# Side-chain replacements in a minibinder against a Chloroflexota nucleotidyltransferase domain-containing protein

The target is a nucleotidyltransferase domain-containing protein from Chloroflexota.

Target sequence: MTTISPERMHAYREGARRRHAQQKHQIDVRRRRAWVVARETAKLLRTKYGATQVFVFGSLAHGHWFGSRSDIDVAAVGIAPEAYWQAWRDLDQIDHSLKIDLIALESAPDSLRRQIAEEGVEL

Starting binder sequence: SYQEARELLYDLASELVEKYNLNKRARRLVGKGAQQAYLKLRDGRDPERVVRSFREFIEEVAASQ

All structures and binding outcomes here are computed from models of the complex rather than measured.

Trial 1. Y10E puts glutamate in place of a tyrosine on the binder's first helix that rests against the target's Trp85 and Trp88. Predicted affinity falls sharply, and the binder can no longer be placed reliably on the target. The replacement removes an aromatic ring, but it also brings a negative charge close to the tryptophans and to target Asp92, which may be the greater cost.

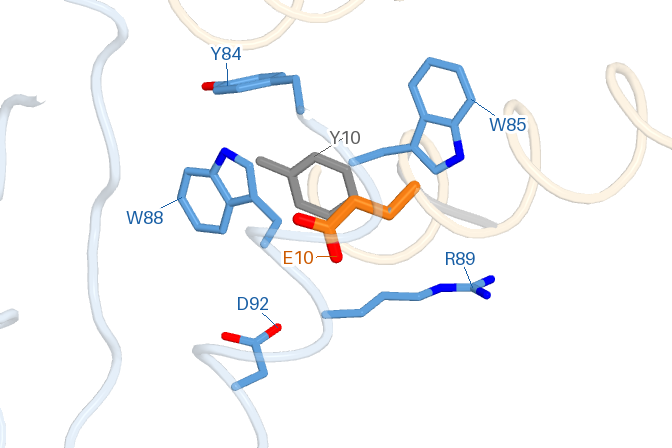
Y10E laid onto the parent's pose, with the old side chain gray, the new one orange, and target Tyr84, Trp85, Trp88, Arg89 and Asp92 blue. The close-ups each come from a single predicted structure, whose polar contacts are dashed; the discussion ignores those that don't recur across predictions.

Trial 2. On the binder's second helix, R42L replaces an arginine that forms salt bridges with target Asp73 and Asp101 and lies against Ile103. The change is predicted to diminish binding, and the modeled complex is uncertain. Leucine could suit the nonpolar isoleucine, but it has no charge to offer the aspartates, a likely part of the loss.

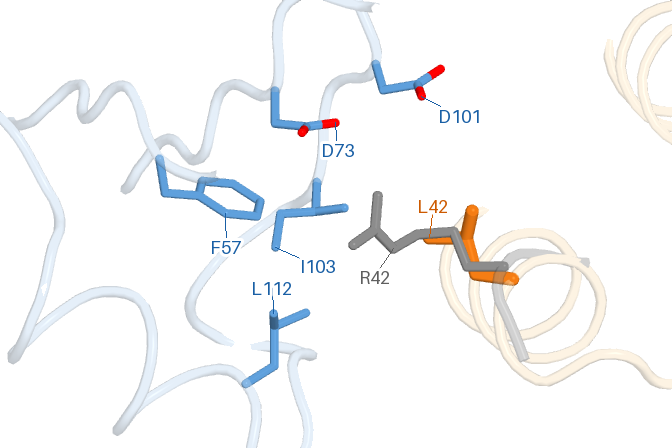
R42L with target Phe57, Asp73, Asp101 and Ile103.

Trial 3. D11W and V17F add aromatic bulk to the first helix, where binder Asp11 pairs with target Arg89 and binder Val17 touches target Trp85. Predicted affinity falls. The new tryptophan finds no lasting partner, and the phenylalanine only grazes Trp85. Binder Tyr10 trades target Trp88 for Arg89, while binder Leu39 leaves target Pro109. The lost salt bridge, the added bulk or both could be responsible.

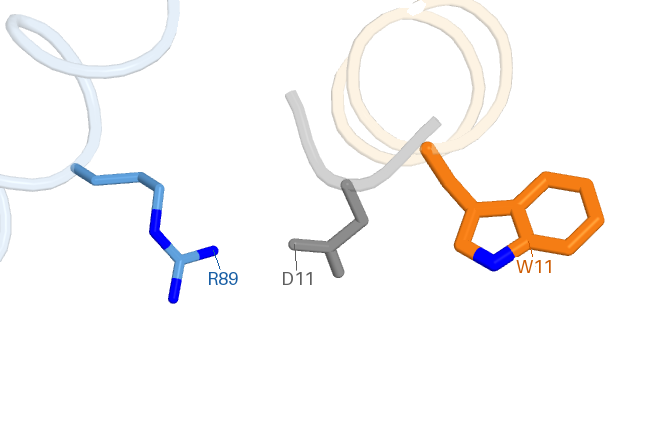
D11W beside target Arg89.

Trial 4. Gln35, on the binder's second helix, sits against the target's Tyr84, Ala104 and Ser107 and hydrogen-bonds to that serine. Shortening it with Q35S is predicted to diminish binding greatly. No dependable bound arrangement emerges. Serine is also polar, but it is probably too short to fill this space or reach the same hydrogen-bond partner.

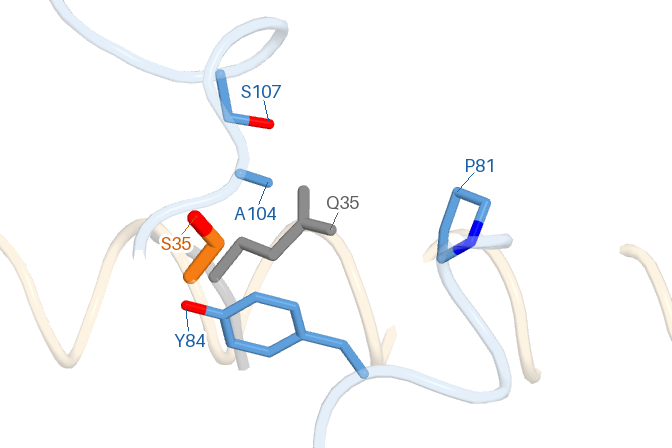
Q35S with target Pro81, Tyr84, Ala104 and Ser107.

Trial 5. V17K and Q35F alter both binder helices, replacing the valine next to target Trp85 and the glutamine bonded to target Ser107. Predicted affinity falls steeply, leaving no trustworthy contacts to inspect. Lysine puts a charge at a nonpolar contact, and phenylalanine is rigid and cannot make glutamine's hydrogen bond. Either could hurt, and this trial cannot separate them.

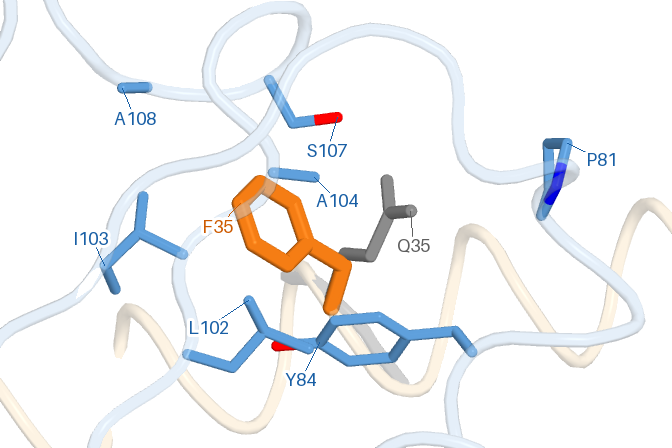
Q35F laid onto the parent's pose, near target Tyr84, Ala104 and Ser107.

Trial 6. R28Y and G31L both lie on the second helix. Binder Arg28 contacts target Pro81 and forms a salt bridge with Glu82, while binder Gly31 skims the target's Pro81, Glu82, Tyr84 and Trp85. Together the replacements are predicted to diminish binding severely, and the binder's position becomes uncertain. Tyrosine gives up the charge pairing, and leucine may be too large for a spot where glycine lets the helix approach closely.

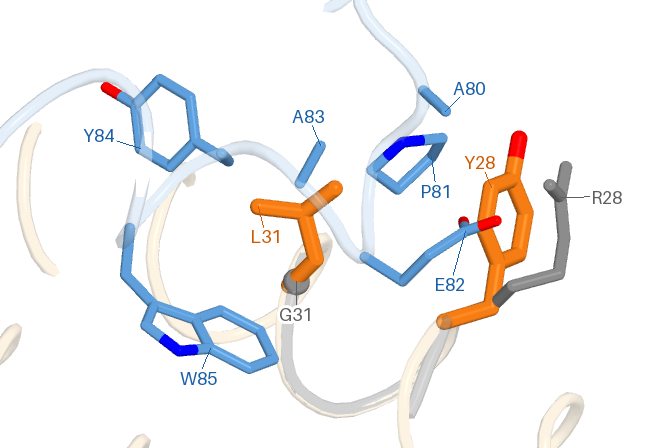
R28Y and G31L laid onto the parent's pose, with target Pro81, Glu82, Tyr84 and Trp85.

Trial 7. Y2N replaces a tyrosine on the first helix that has no stable target contact, and R27K replaces an arginine on the second that brushes target Glu82 and Trp85. Predicted affinity rises, and both enter the parent sequence. The asparagine lightly touches target Asp101, and the lysine keeps the arginine's faint contacts. Nearby, binder Gln3 now meets target Asp92 and Lys99, and binder Arg6 gains a salt bridge to that aspartate. The start of the first helix may settle closer, though neither replacement can be credited alone.

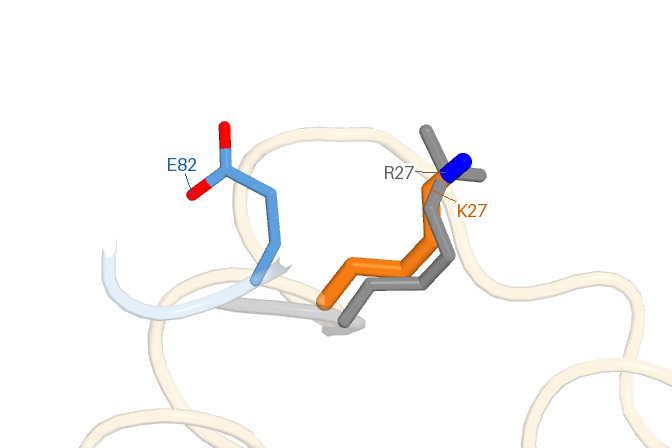
R27K beside target Glu82.

Trial 8. K24R exchanges one positive side chain for another on the second helix, where the lysine makes only glancing contact with target Glu82. It is predicted to boost binding and is carried forward. The arginine's contact with Glu82 is just as marginal in this model, so the contacts do not explain the gain.

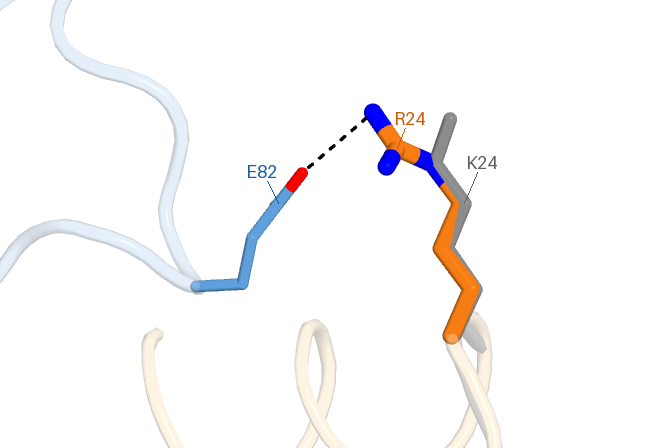
K24R beside target Glu82.

Trial 9. A13S adds a hydroxyl to a first-helix alanine that lies against target Trp85. Predicted affinity falls a long way. The serine still touches Trp85, as binder Leu9 and Ala34 now do, but Leu9 leaves target Trp88. Binder Gln3 also loses target Lys99, and binder Arg6 loses a hydrogen bond to the backbone of target Ile100. A polar group pressed against the tryptophan ring may be costly enough to shift the helix.

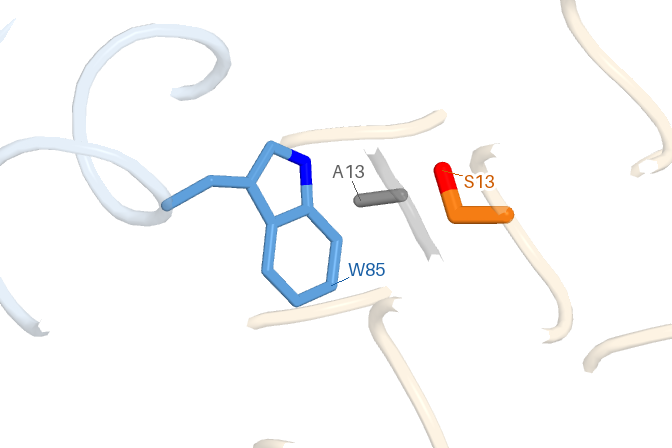
A13S beside target Trp85.

Trial 10. Y10V and A13K change neighboring turns of the first helix. In the parent sequence, Tyr10 contacts the target's Trp85, Trp88 and Arg89 and hydrogen-bonds to Asp92, while binder Ala13 also meets Trp85. The pair is predicted to diminish binding markedly, with no convincing complex. Valine lacks tyrosine's reach and polar tip, and lysine probably crowds the alanine's niche, but their separate effects are unknown.

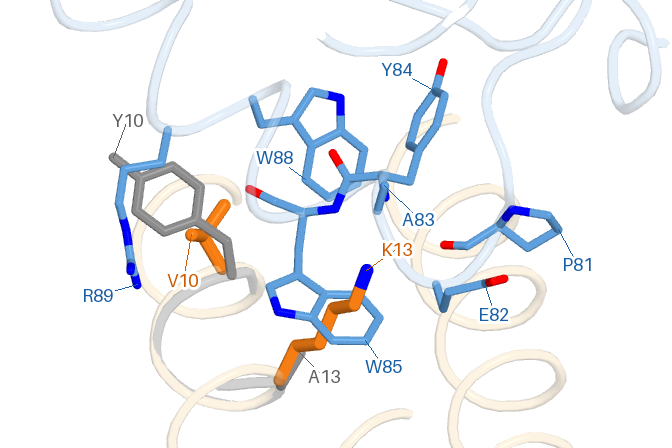
Y10V and A13K laid onto the parent's pose, with target Trp85, Trp88 and Arg89.

Trial 11. Binder Val30 leans on target Trp85 from the second helix. With V30M, predicted affinity falls sharply. Methionine makes no persistent target contact, and much of the rearrangement seen with A13S returns: binder Leu9 and Ala34 move onto Trp85, while first-helix contacts with target Trp88, Lys99 and Ile100 are lost. Since both side chains are nonpolar, valine's compact, branched shape seems to be what matters.

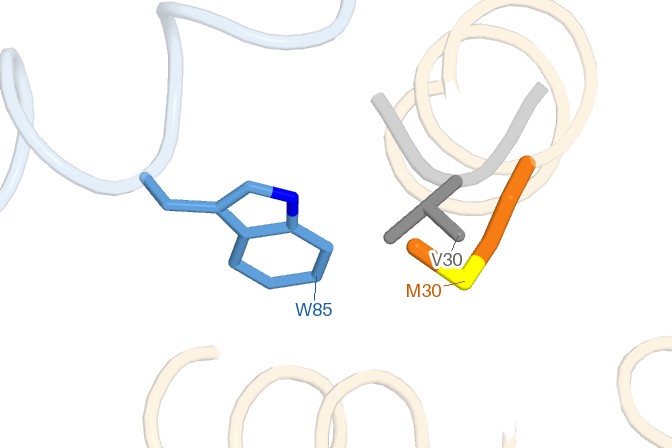
V30M beside target Trp85.

Trial 12. Q3K replaces the first-helix glutamine that touches target Asp92 and Lys99, and Q36S replaces a second-helix glutamine that hydrogen-bonds to the backbone of target Ser107. This combination is predicted to diminish binding greatly. The new lysine forms a salt bridge with Asp92 and stays against Lys99, but the new serine has no regular partner, and binder Ala34 loses target Trp88. The missing hydrogen bond or the adjacent positive charges may outweigh the new salt bridge.

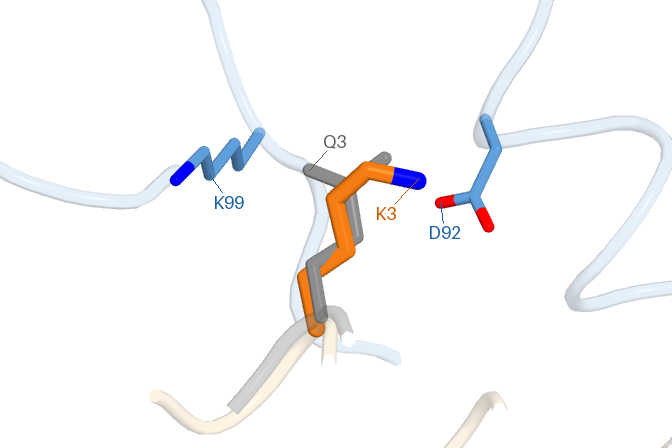
Q3K with target Asp92 and Lys99.

Trial 13. G31L comes with L39N, both on the second helix. The glycine lies just within reach of target Pro81 and Trp85, and binder Leu39 rests on target Ser107 and Pro109. Predicted affinity falls heavily, and the model gives no clear placement. Both variants containing G31L fare badly, which is consistent with crowding, but neither isolates it. Asparagine may also be a poor partner for the nonpolar proline ring.

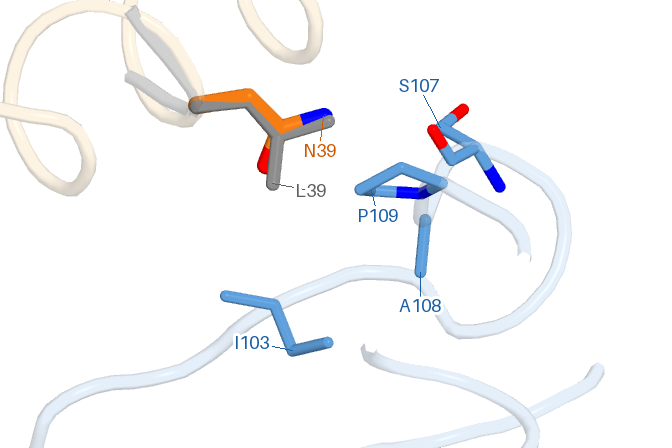
L39N laid onto the parent's pose, near target Ile103, Ser107 and Pro109.

Trial 14. R42K keeps the positive charge at the binder position that pairs with target Asp73 and Asp101 and touches Ile103. The replacement is predicted to diminish binding. Lysine retains the Asp101 salt bridge and the Ile103 contact but lets go of Asp73. Charge alone appears insufficient: arginine's broad guanidinium group can span both aspartates more readily than lysine's amino group.

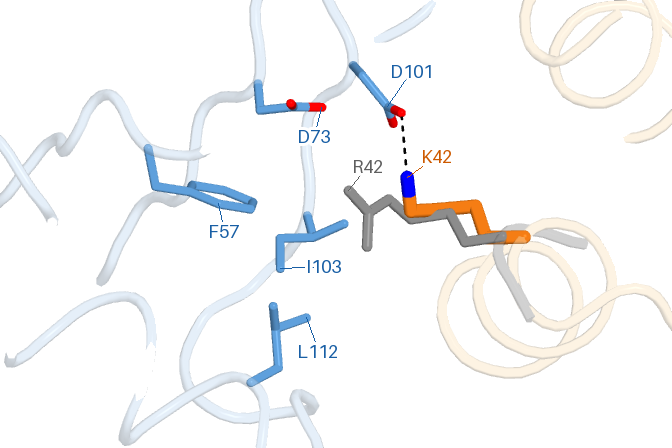
R42K with target Phe57, Asp73, Asp101 and Ile103.

Trial 15. Y38H installs a smaller ring on the second helix, where the tyrosine contacts the target's Trp88, Asp101 and Ile103 and hydrogen-bonds to Asp101. Predicted affinity rises, so His38 joins the parent sequence. Histidine keeps the Trp88 and Asp101 interactions, touches target Leu102 instead of Ile103, and adds hydrogen bonds to target Tyr84 and the Leu102 backbone. Its ring nitrogens, able to donate or accept hydrogen bonds, probably suit this partly polar site. Among other shifts, binder Arg6 switches from target Asp92 to Asp71, and binder Glu7 pairs with target Lys99.

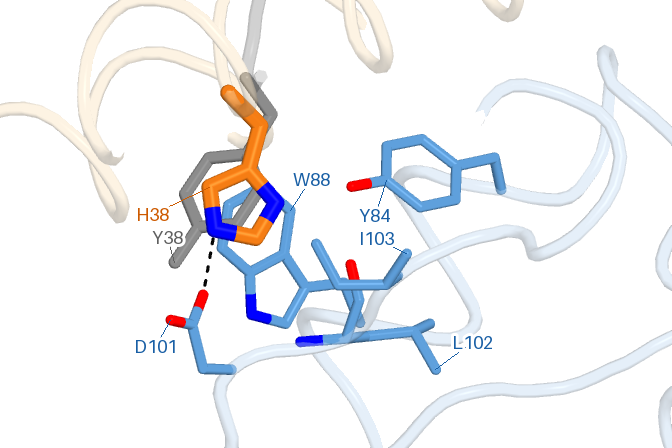
Y38H with target Tyr84, Trp88, Asp101, Leu102 and Ile103.

Trial 16. Y10Q replaces the first-helix tyrosine that now lies across the target's Trp85, Trp88, Arg89 and Asp92, hydrogen-bonding to the last. Predicted affinity is essentially unchanged, and the parent sequence keeps tyrosine. Glutamine gives up Trp85 but still contacts Trp88 and Arg89, preserves the bond to Asp92 and adds a backbone hydrogen bond with Arg89. A ring thus seems dispensable here. The contrast with similarly shaped glutamate points to charge as the problem in Y10E, although that trial uses an earlier parent sequence.

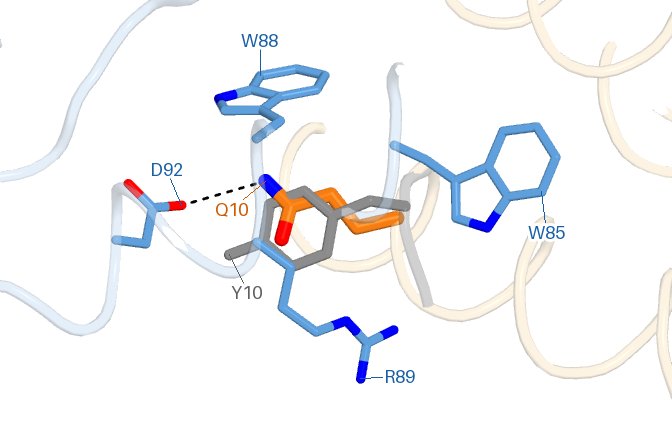
Y10Q with target Trp85, Trp88, Arg89 and Asp92.

Trial 17. L9M changes a first-helix leucine lying on target Trp88, and R42P replaces the arginine that bridges target Asp73 and Asp101 and touches Phe57 and Ile103. The pair is predicted to diminish binding drastically, and no reliable complex results. Proline cannot form the salt bridges and tends to disrupt helices. Given the other losses at this position, it is the likelier cause, though L9M is not tested alone.

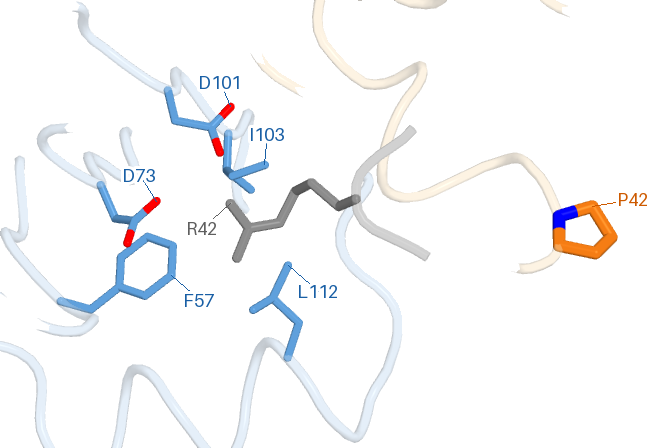
R42P laid onto the parent's pose, with target Phe57, Asp73, Asp101 and Ile103.

The best design overall carries Y2N, K24R, R27K and Y38H, and its predicted affinity is far above that of the starting binder.

Final binder sequence: SNQEARELLYDLASELVEKYNLNRRAKRLVGKGAQQAHLKLRDGRDPERVVRSFREFIEEVAASQ

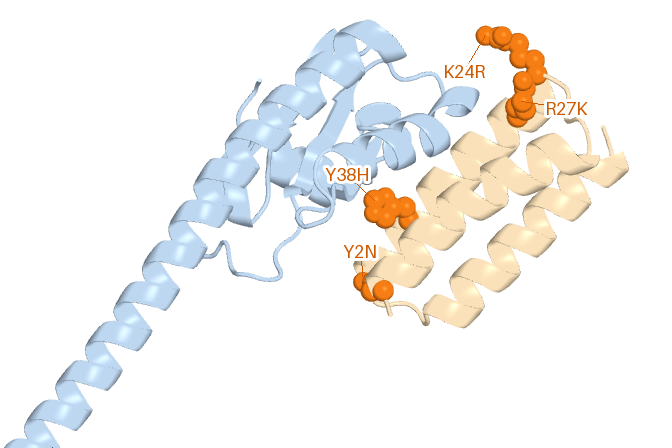
The whole final complex, with the target pale blue, the binder pale orange and the side chains that differ from the start as orange spheres.

Against this target, the predictions favor a close fit around its Trp85 and Trp88, flanked by matching charges. Compact nonpolar side chains suit Trp85, most clearly binder Ala13 and Val30, with Val17 alongside. Binder Leu9 covers target Trp88, and binder position 10 does best with a long, neutral side chain that can hydrogen-bond to target Asp92, either tyrosine or glutamine.

On the binder's second helix, the predictions favor Gln35 reaching target Ser107, His38 bonding to target Tyr84, Asp101 and the Leu102 backbone, and Arg42 spanning target Asp73 and Asp101. Arginine is also preferred to lysine at binder position 24, which joins Arg28 in pairing with target Glu82 in the final model. The binder's Arg6, Glu7 and Asp11 pair with the target's Asp71, Lys99 and Arg89, respectively, though their individual worth is untested.

The predictions argue against negative charge at binder position 10, polarity at 13, a longer chain at 30, a shorter one at 35 and losing arginine at 42. Bulk at 31 and the loss of Gln36 or Leu39 also look risky, but that evidence comes only from paired replacements.